# Fitting a minibinder to a DUF5067 protein

The target was a DUF5067 domain-containing protein from Eubacteriales, and the sequence used may be just one domain of it.

Target sequence: MKQHKRWLYLLLAGGILLEVSACTQKEPVAPSAPDHIILEDYEIRYKGFTVMQDINENPALVINLDFTNNGKEATSYLWAVSEKAFRDGIGLEVATVFSDPDSYDTVTKAQLTEIVPGKTIEVKSAYVLPDSDTETVEVEFSQNPGKKKGKLSIDLTEAW

The starting design was a helical minibinder of 64 residues: SEEKEKLYHILSFAQRKEDLKSMLRLAKKHGAFSEEDIKRLEEEMDKKSYEELYEEFEEIIERQ

In silico complex, binder last:
Amino acid sequence: MKQHKRWLYLLLAGGILLEVSACTQKEPVAPSAPDHIILEDYEIRYKGFTVMQDINENPALVINLDFTNNGKEATSYLWAVSEKAFRDGIGLEVATVFSDPDSYDTVTKAQLTEIVPGKTIEVKSAYVLPDSDTETVEVEFSQNPGKKKGKLSIDLTEAW
Amino acid sequence: SEEKEKLYHILSFAQRKEDLKSMLRLAKKHGAFSEEDIKRLEEEMDKKSYEELYEEFEEIIERQ
Repeated sequence: MKQHKRWLYLLLAGGILLEVSACTQKEPVAPSAPDHIILEDYEIRYKGFTVMQDINENPALVINLDFTNNGKEATSYLWAVSEKAFRDGIGLEVATVFSDPDSYDTVTKAQLTEIVPGKTIEVKSAYVLPDSDTETVEVEFSQNPGKKKGKLSIDLTEAW
Repeated sequence: SEEKEKLYHILSFAQRKEDLKSMLRLAKKHGAFSEEDIKRLEEEMDKKSYEELYEEFEEIIERQ
């Protein structure tokens, strides 16, 4: 057996993490700082976050965003924008699937949904948090092609 | 590469065969896969399971 990276990707997509059935959802914490990110062809507005926990006490950060397509062609958030999240400069793993059947429609599907120029869609992104000691998450947004980058700092201290 | 990492990231969102169909459509539109790979996946979409197709997407992305 070779290619441990392929197995890791399959596990993430194939769903051991997908069996989180007891996630507790809290009302989103509203932004307290500037929340508008402008790229060459897109706008992203940060709308707040929630922290969810699974049965195994693995916390996940869920970020609420509005994605606006100001470009010339239809696209989805996932194809248009590179989003990355960091804790203390270390990249966080993307959380893509939850065991809750509504999570596909509320979290994953919106990032895949194609929108035409001029439209805005609410999307959510999610990341696995390493622990409940996480105080701040930095999020970076960019597009390809493009040179503009957007940054967002999320303060989690009150969410614990 | 950055493009390869982007394609793996997009693939990680696919939870159903319908999502792989959507990814294939957008990959074709963006020229992210070769025409030969697009044609093969289009022919196989109704014949193979989600898991088999997911692995093919991974193989295509890896050799990019």

The site centred on the target's helical residues Leu78, Trp79 and Leu112, bordered by loops carrying Ala74, Val94, Thr96, Tyr104 and Glu114. The binder met this surface mainly with its first two helices and the loop between them. Each step tested a variant against the incumbent, the best design up to that point. All structures and binding effects described here were computed, and none was tested experimentally.

## Helix 1 and the rim of the site

The first step combined Tyr8Val/Ser12Glu/Lys29Trp. In helix 1, Tyr8 had no steady contact and Ser12 grazed target Thr96, while Lys29 in helix 2 hydrogen-bonded to the target's Ala74 backbone and formed a salt bridge with Glu114. The predicted advantage went to the incumbent. The variant could not be placed reliably. Tryptophan cannot form that salt bridge, although this step did not isolate its effect.

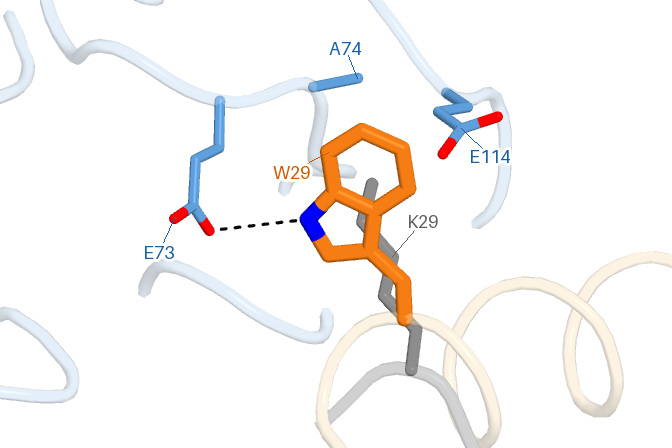
Lys29Trp near target Glu73, Ala74 and Glu114, with the old side chain gray, the new one orange and target residues blue. The close-ups each come from a single predicted structure, whose polar contacts are dashed; the description keeps to bonds found in a majority of the models.

His9Ile replaced a helix 1 histidine that rested on target Val94. Binding was expected to decrease. No dependable pose emerged, so I could only guess that this position suited a polar side chain better than a branched hydrocarbon.

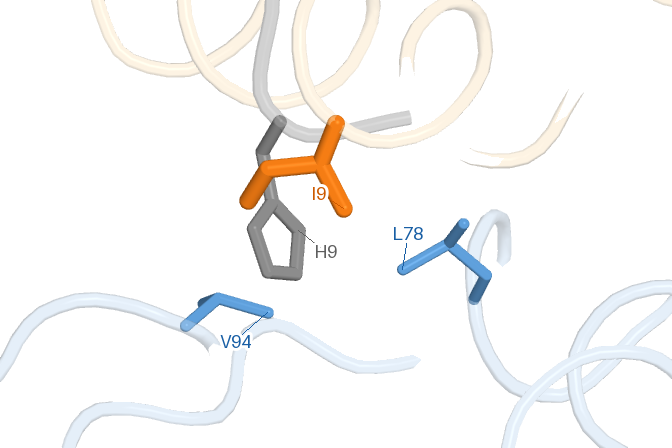
His9Ile beside target Leu78 and Val94.

Leu7Phe enlarged a helix 1 residue lying against target Trp79. The computed consequence was a loss of binding. Phenylalanine still met Trp79, but binder His9 left target Val94 and binder Ala32 left Trp79, suggesting that the extra bulk disturbed the surrounding fit.

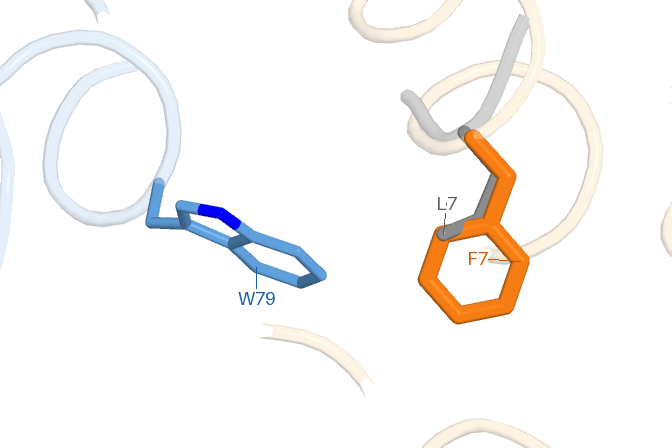
Leu7Phe next to target Trp79.

Ile10Glu changed the helix 1 residue covering target Leu78 and Trp79. It impaired modelled binding, and the binder's placement became uncertain. Burying a carboxylate against these hydrophobic side chains would probably strip away its water without supplying a partner.

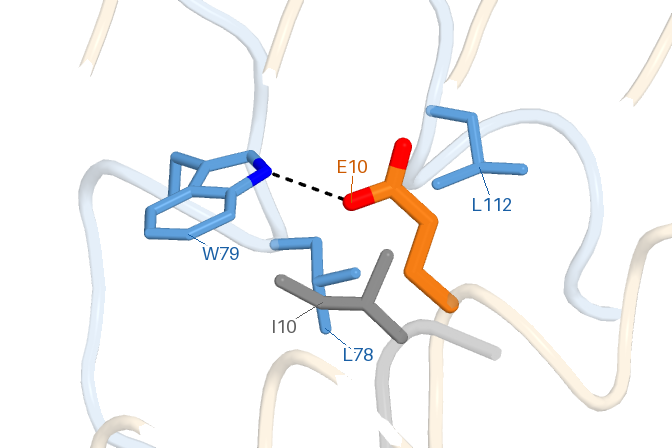
Ile10Glu with target Leu78, Trp79 and Leu112.

Ser12Glu was then tried alone, at the serine that grazed target Thr96. Predicted affinity went down. Glutamate only brushed target Val94, and the pose shifted: binder His30 gained a hydrogen bond to Trp79, while binder His9 and Ala27 came away from Val94 and Trp79, respectively. The lost packing may have outweighed the new bond.

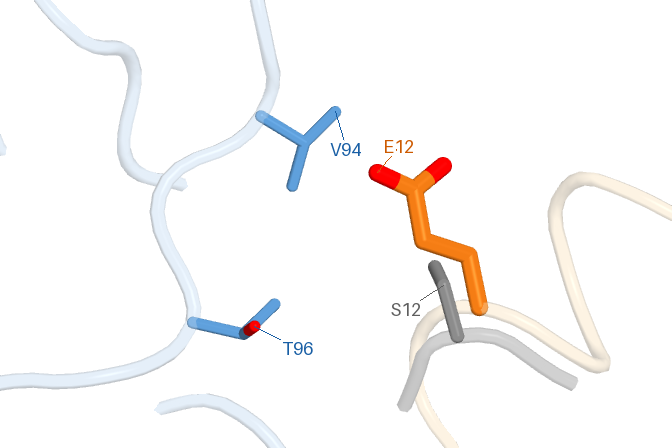
Ser12Glu near target Val94 and Thr96.

## The binder's loops and the helix 1 surface

Arg16Asn shortened a residue in the connecting loop that leaned on target Tyr104. The variant was predicted to bind worse. Asparagine scarcely reached target Lys109, with which binder Asp19 now formed a salt bridge. However, Asp19 lost its hydrogen bond to Tyr104, binder Gln15 lost its bond to the target's Thr96 backbone, and binder Phe13 left Val94. The long arginine had probably helped seat the loop.

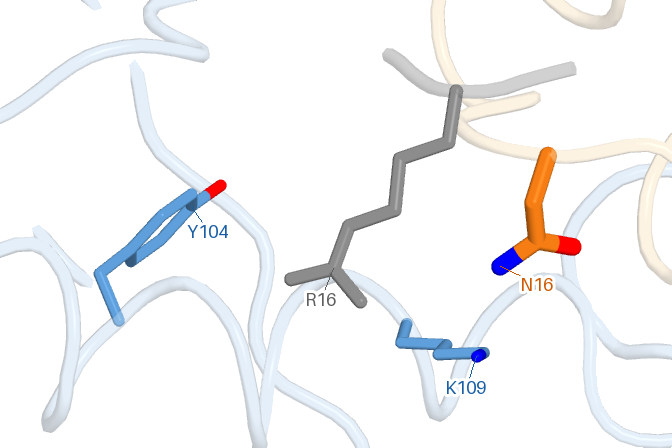
Arg16Asn with target Tyr104 and Lys109.

Ala32Phe altered a small residue touching target Trp79 from the loop after helix 2. The prediction favored the incumbent. The new ring also touched Trp79, but binder Lys6 and Ala27 no longer did. As at position 7, phenylalanine seemed to crowd other residues away.

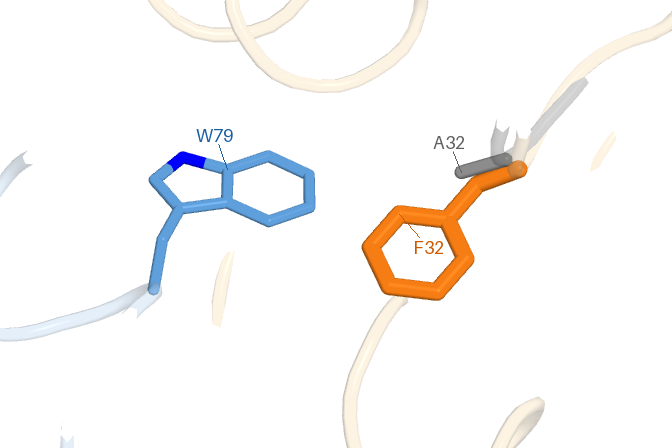
Ala32Phe beside target Trp79.

The next step was Lys6Met/Phe13Thr/Glu59Tyr. Lys6 lay along target Trp79 and hydrogen-bonded to the Leu78 backbone. Phe13, at the end of helix 1, nestled among target Leu78, Val94, Thr96, Thr108, Gln111 and Leu112, whereas Glu59 in helix 4 had no lasting contact. Binding was expected to fall sharply. No convincing complex formed in the model, plausibly because both the ring and the lysine's bond were gone, though their shares could not be separated.

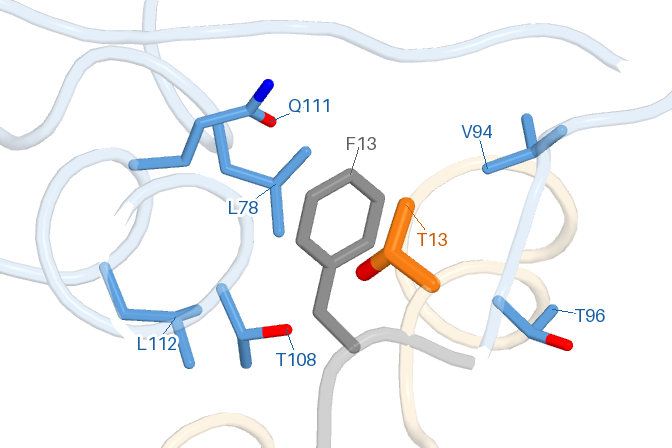
Phe13Thr among target Leu78, Val94, Thr96, Thr108, Gln111 and Leu112.

Tyr8Ile changed only the helix 1 tyrosine that made no steady target contact. The computed result was a loss of binding. Isoleucine did not engage the target either, and the contacts offered no explanation.

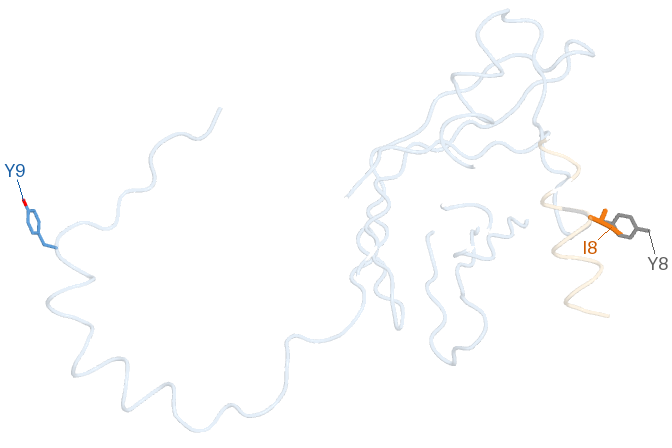
Binder change Tyr8Ile, drawn with the target's Tyr9.

## Helix 2 and the hydrophobic patch

Leu26Gln put an amide on helix 2 where leucine had rested against target Trp79. It improved predicted binding and was carried forward. Glutamine kept the Trp79 contact and added a hydrogen bond to target Glu114. It apparently suited this boundary between ring and charge, offering methylenes for packing and a polar tip for the acid.

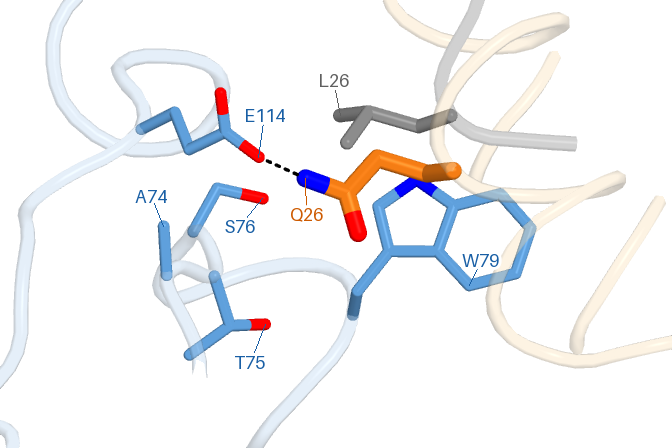
Leu26Gln with target Ala74, Thr75, Ser76, Trp79 and Glu114.

Asp19Trp replaced a helix 2 aspartate that hydrogen-bonded to target Tyr104 and sat against both Tyr104 and Leu112. Predicted affinity dropped steeply, and no trustworthy pose remained. The indole was probably too large for this space, and it could not accept the hydrogen bond as aspartate had.

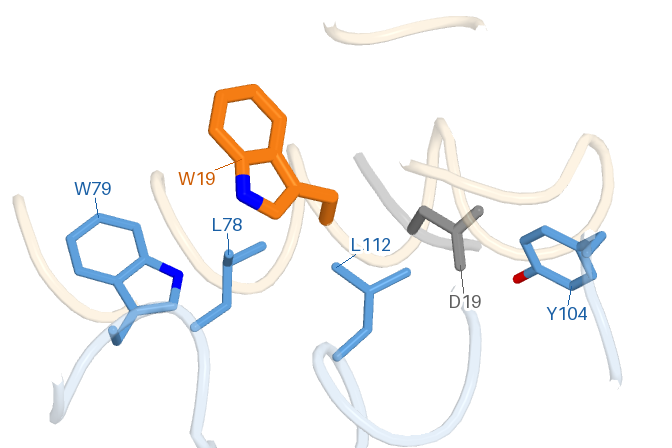
Asp19Trp laid onto the earlier design's pose, with target Leu78, Trp79, Tyr104 and Leu112.

Phe13Leu exchanged the ring spanning the target's Leu78, Val94 and Leu112 patch for a smaller hydrophobe. The variant was predicted to bind far worse. In a shifted pose, leucine touched target Tyr104, Thr108 and Leu112, and binder His9 reached Leu78, but binder Arg16 and Asp19 lost hold of Tyr104. Leucine alone seemed unable to fill the space the ring had occupied.

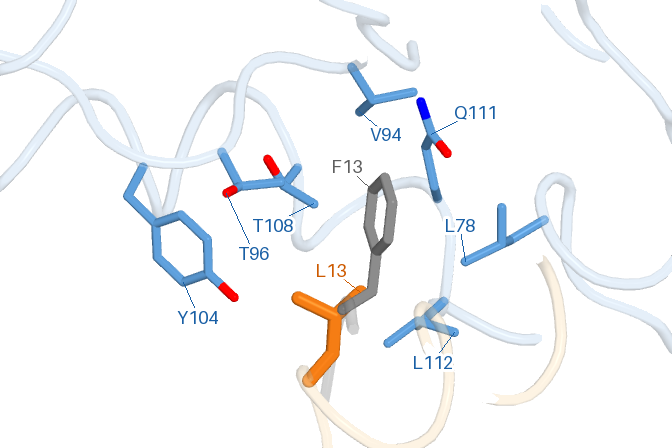
Phe13Leu among target residues including Leu78, Val94, Tyr104, Thr108 and Leu112.

Phe13Glu/Ala14Leu/Ser22Tyr changed that same ring, a loop alanine without steady contact, and a helix 2 serine that skimmed target Leu112. The predicted advantage went to the variant, which became the incumbent with Gln26 retained.

The pose shifted, leaving Glu13 against target Leu78 and Val94, and Leu14 against Leu112. Tyr22 covered target Ser76, Leu78 and Leu112 and hydrogen-bonded to Ser76 and the Trp79 backbone. Binder Glu3 and Gln15 gained bonds to target Asn144 and Thr96, respectively, while binder His9 lost its packing against Val94. Leu14 and Tyr22 may have taken over the ring's job of covering the patch, but this step credited no single change.

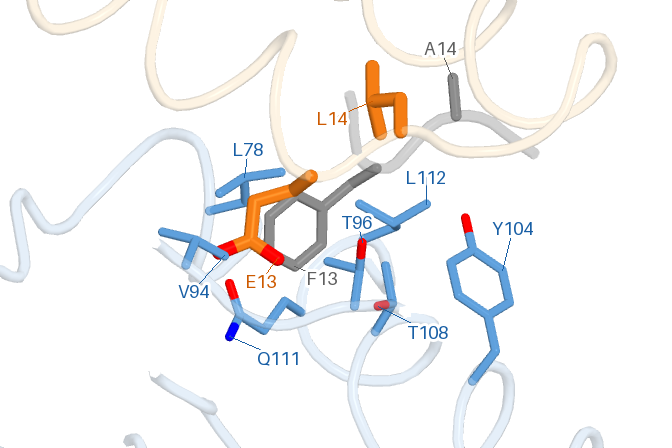
Phe13Glu and Ala14Leu among target residues including Leu78, Val94, Thr96 and Leu112.

## Around Trp79 and the connecting loop

Lys6Gln replaced the helix 1 lysine, which now lay on target Trp79 and bonded to its backbone. Binding was expected to stay about level, and the incumbent was kept. Glutamine preserved the backbone bond and both touched and hydrogen-bonded to target Asn144. Binder Glu3 and His30 lost their respective bonds to Asn144 and Trp79, so gains and losses may have cancelled.

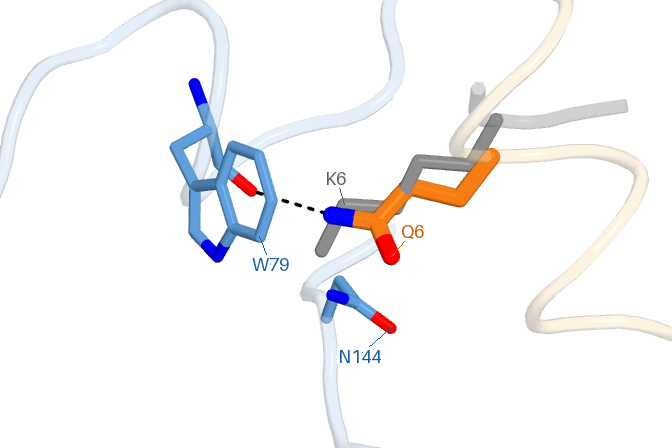
Lys6Gln with target Trp79 and Asn144.

Gln15Met/Gln26Trp/His30Leu made a set of polar residues hydrophobic. Gln15 had bonded to target Thr96 and, through its backbone, Tyr104. Gln26 and His30 both lay against target Trp79, bonding to Glu114 and Trp79, respectively. The computed consequence was a large loss of binding, with no well-defined pose. Added hydrophobic surface apparently could not replace directional hydrogen bonds, though the changes were not tested separately.

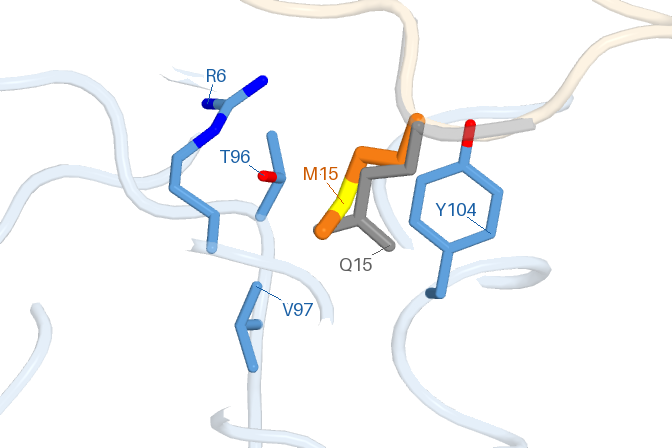
Gln15Met laid onto the earlier design's pose, with target Arg6, Thr96, Val97 and Tyr104.

Leu14Ala restored the original alanine where the loop leucine touched target Leu112. It severely impaired predicted binding, and the binder could no longer be positioned with confidence. This reversal isolated Leu14 as important to the incumbent, probably because alanine was too short to cover Leu112 once the Phe13 ring was gone.

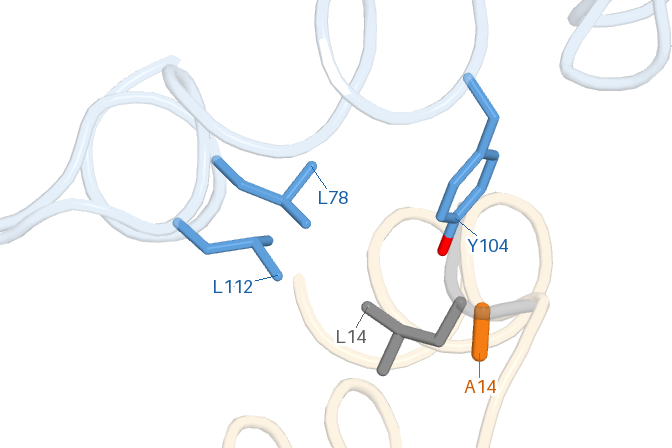
Leu14Ala laid onto the earlier design's pose, with target Leu78, Tyr104 and Leu112.

His9Glu changed a helix 1 histidine that by now only brushed target Leu78, Glu83 and Val94. Predicted affinity rose sharply, and the change was kept. Glu9 settled against Ser82 in a target strand and hydrogen-bonded to it. Binder Lys6 traded its Trp79 backbone bond for bonds to Ser82 and the backbones of target Leu78 and Val81, while binder Glu3 and His30 lost their bonds to Asn144 and Trp79. Glutamate, a helical turn from Lys6, may have helped orient the lysine in a polar network that isoleucine at position 9 could not have joined.

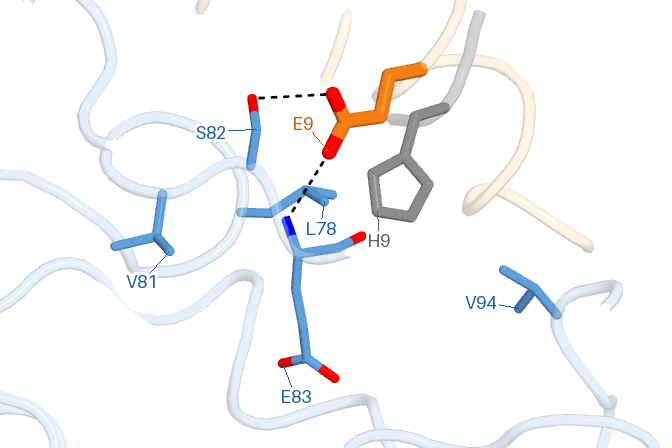
His9Glu with target Leu78, Val81, Ser82, Glu83 and Val94.

## The whole interface

The best design carried His9Glu/Phe13Glu/Ala14Leu/Ser22Tyr/Leu26Gln. It was predicted to bind far better than the starting design, with a confidently modelled interface.

Final sequence: SEEKEKLYEILSELQRKEDLKYMLRQAKKHGAFSEEDIKRLEEEMDKKSYEELYEEFEEIIERQ

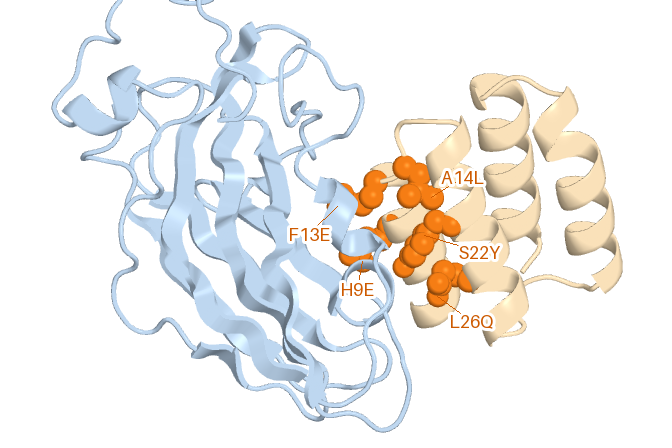
The final complex, with the target pale blue, the binder pale orange and side chains that differ from the start shown as orange spheres.

The predictions favored a binder that covered the target's Leu78, Trp79 and Leu112 with aliphatic side chains at positions 7, 10 and 14, alongside a tyrosine at 22 that could both pack and hydrogen-bond. Around this core they favored polar residues with specific target partners: Glu9 with Ser82, Lys6 with the nearby backbone, Gln15 with Thr96, and Gln26 and Lys29 with Glu114. Glutamine served about as well at position 6, though it was tried only before Glu9 arrived. A long Arg16 against target Tyr104 and a compact Asp19 were preferred to the alternatives tried.

The predictions argued against phenylalanine at binder positions 7 or 32, tryptophan at 19, glutamate at 10 or 12, isoleucine at 8 or 9, and wholesale replacement of the polar rim with hydrophobes. Giving up the ring at position 13 was favored only when Leu14 and Tyr22 came in to cover the patch.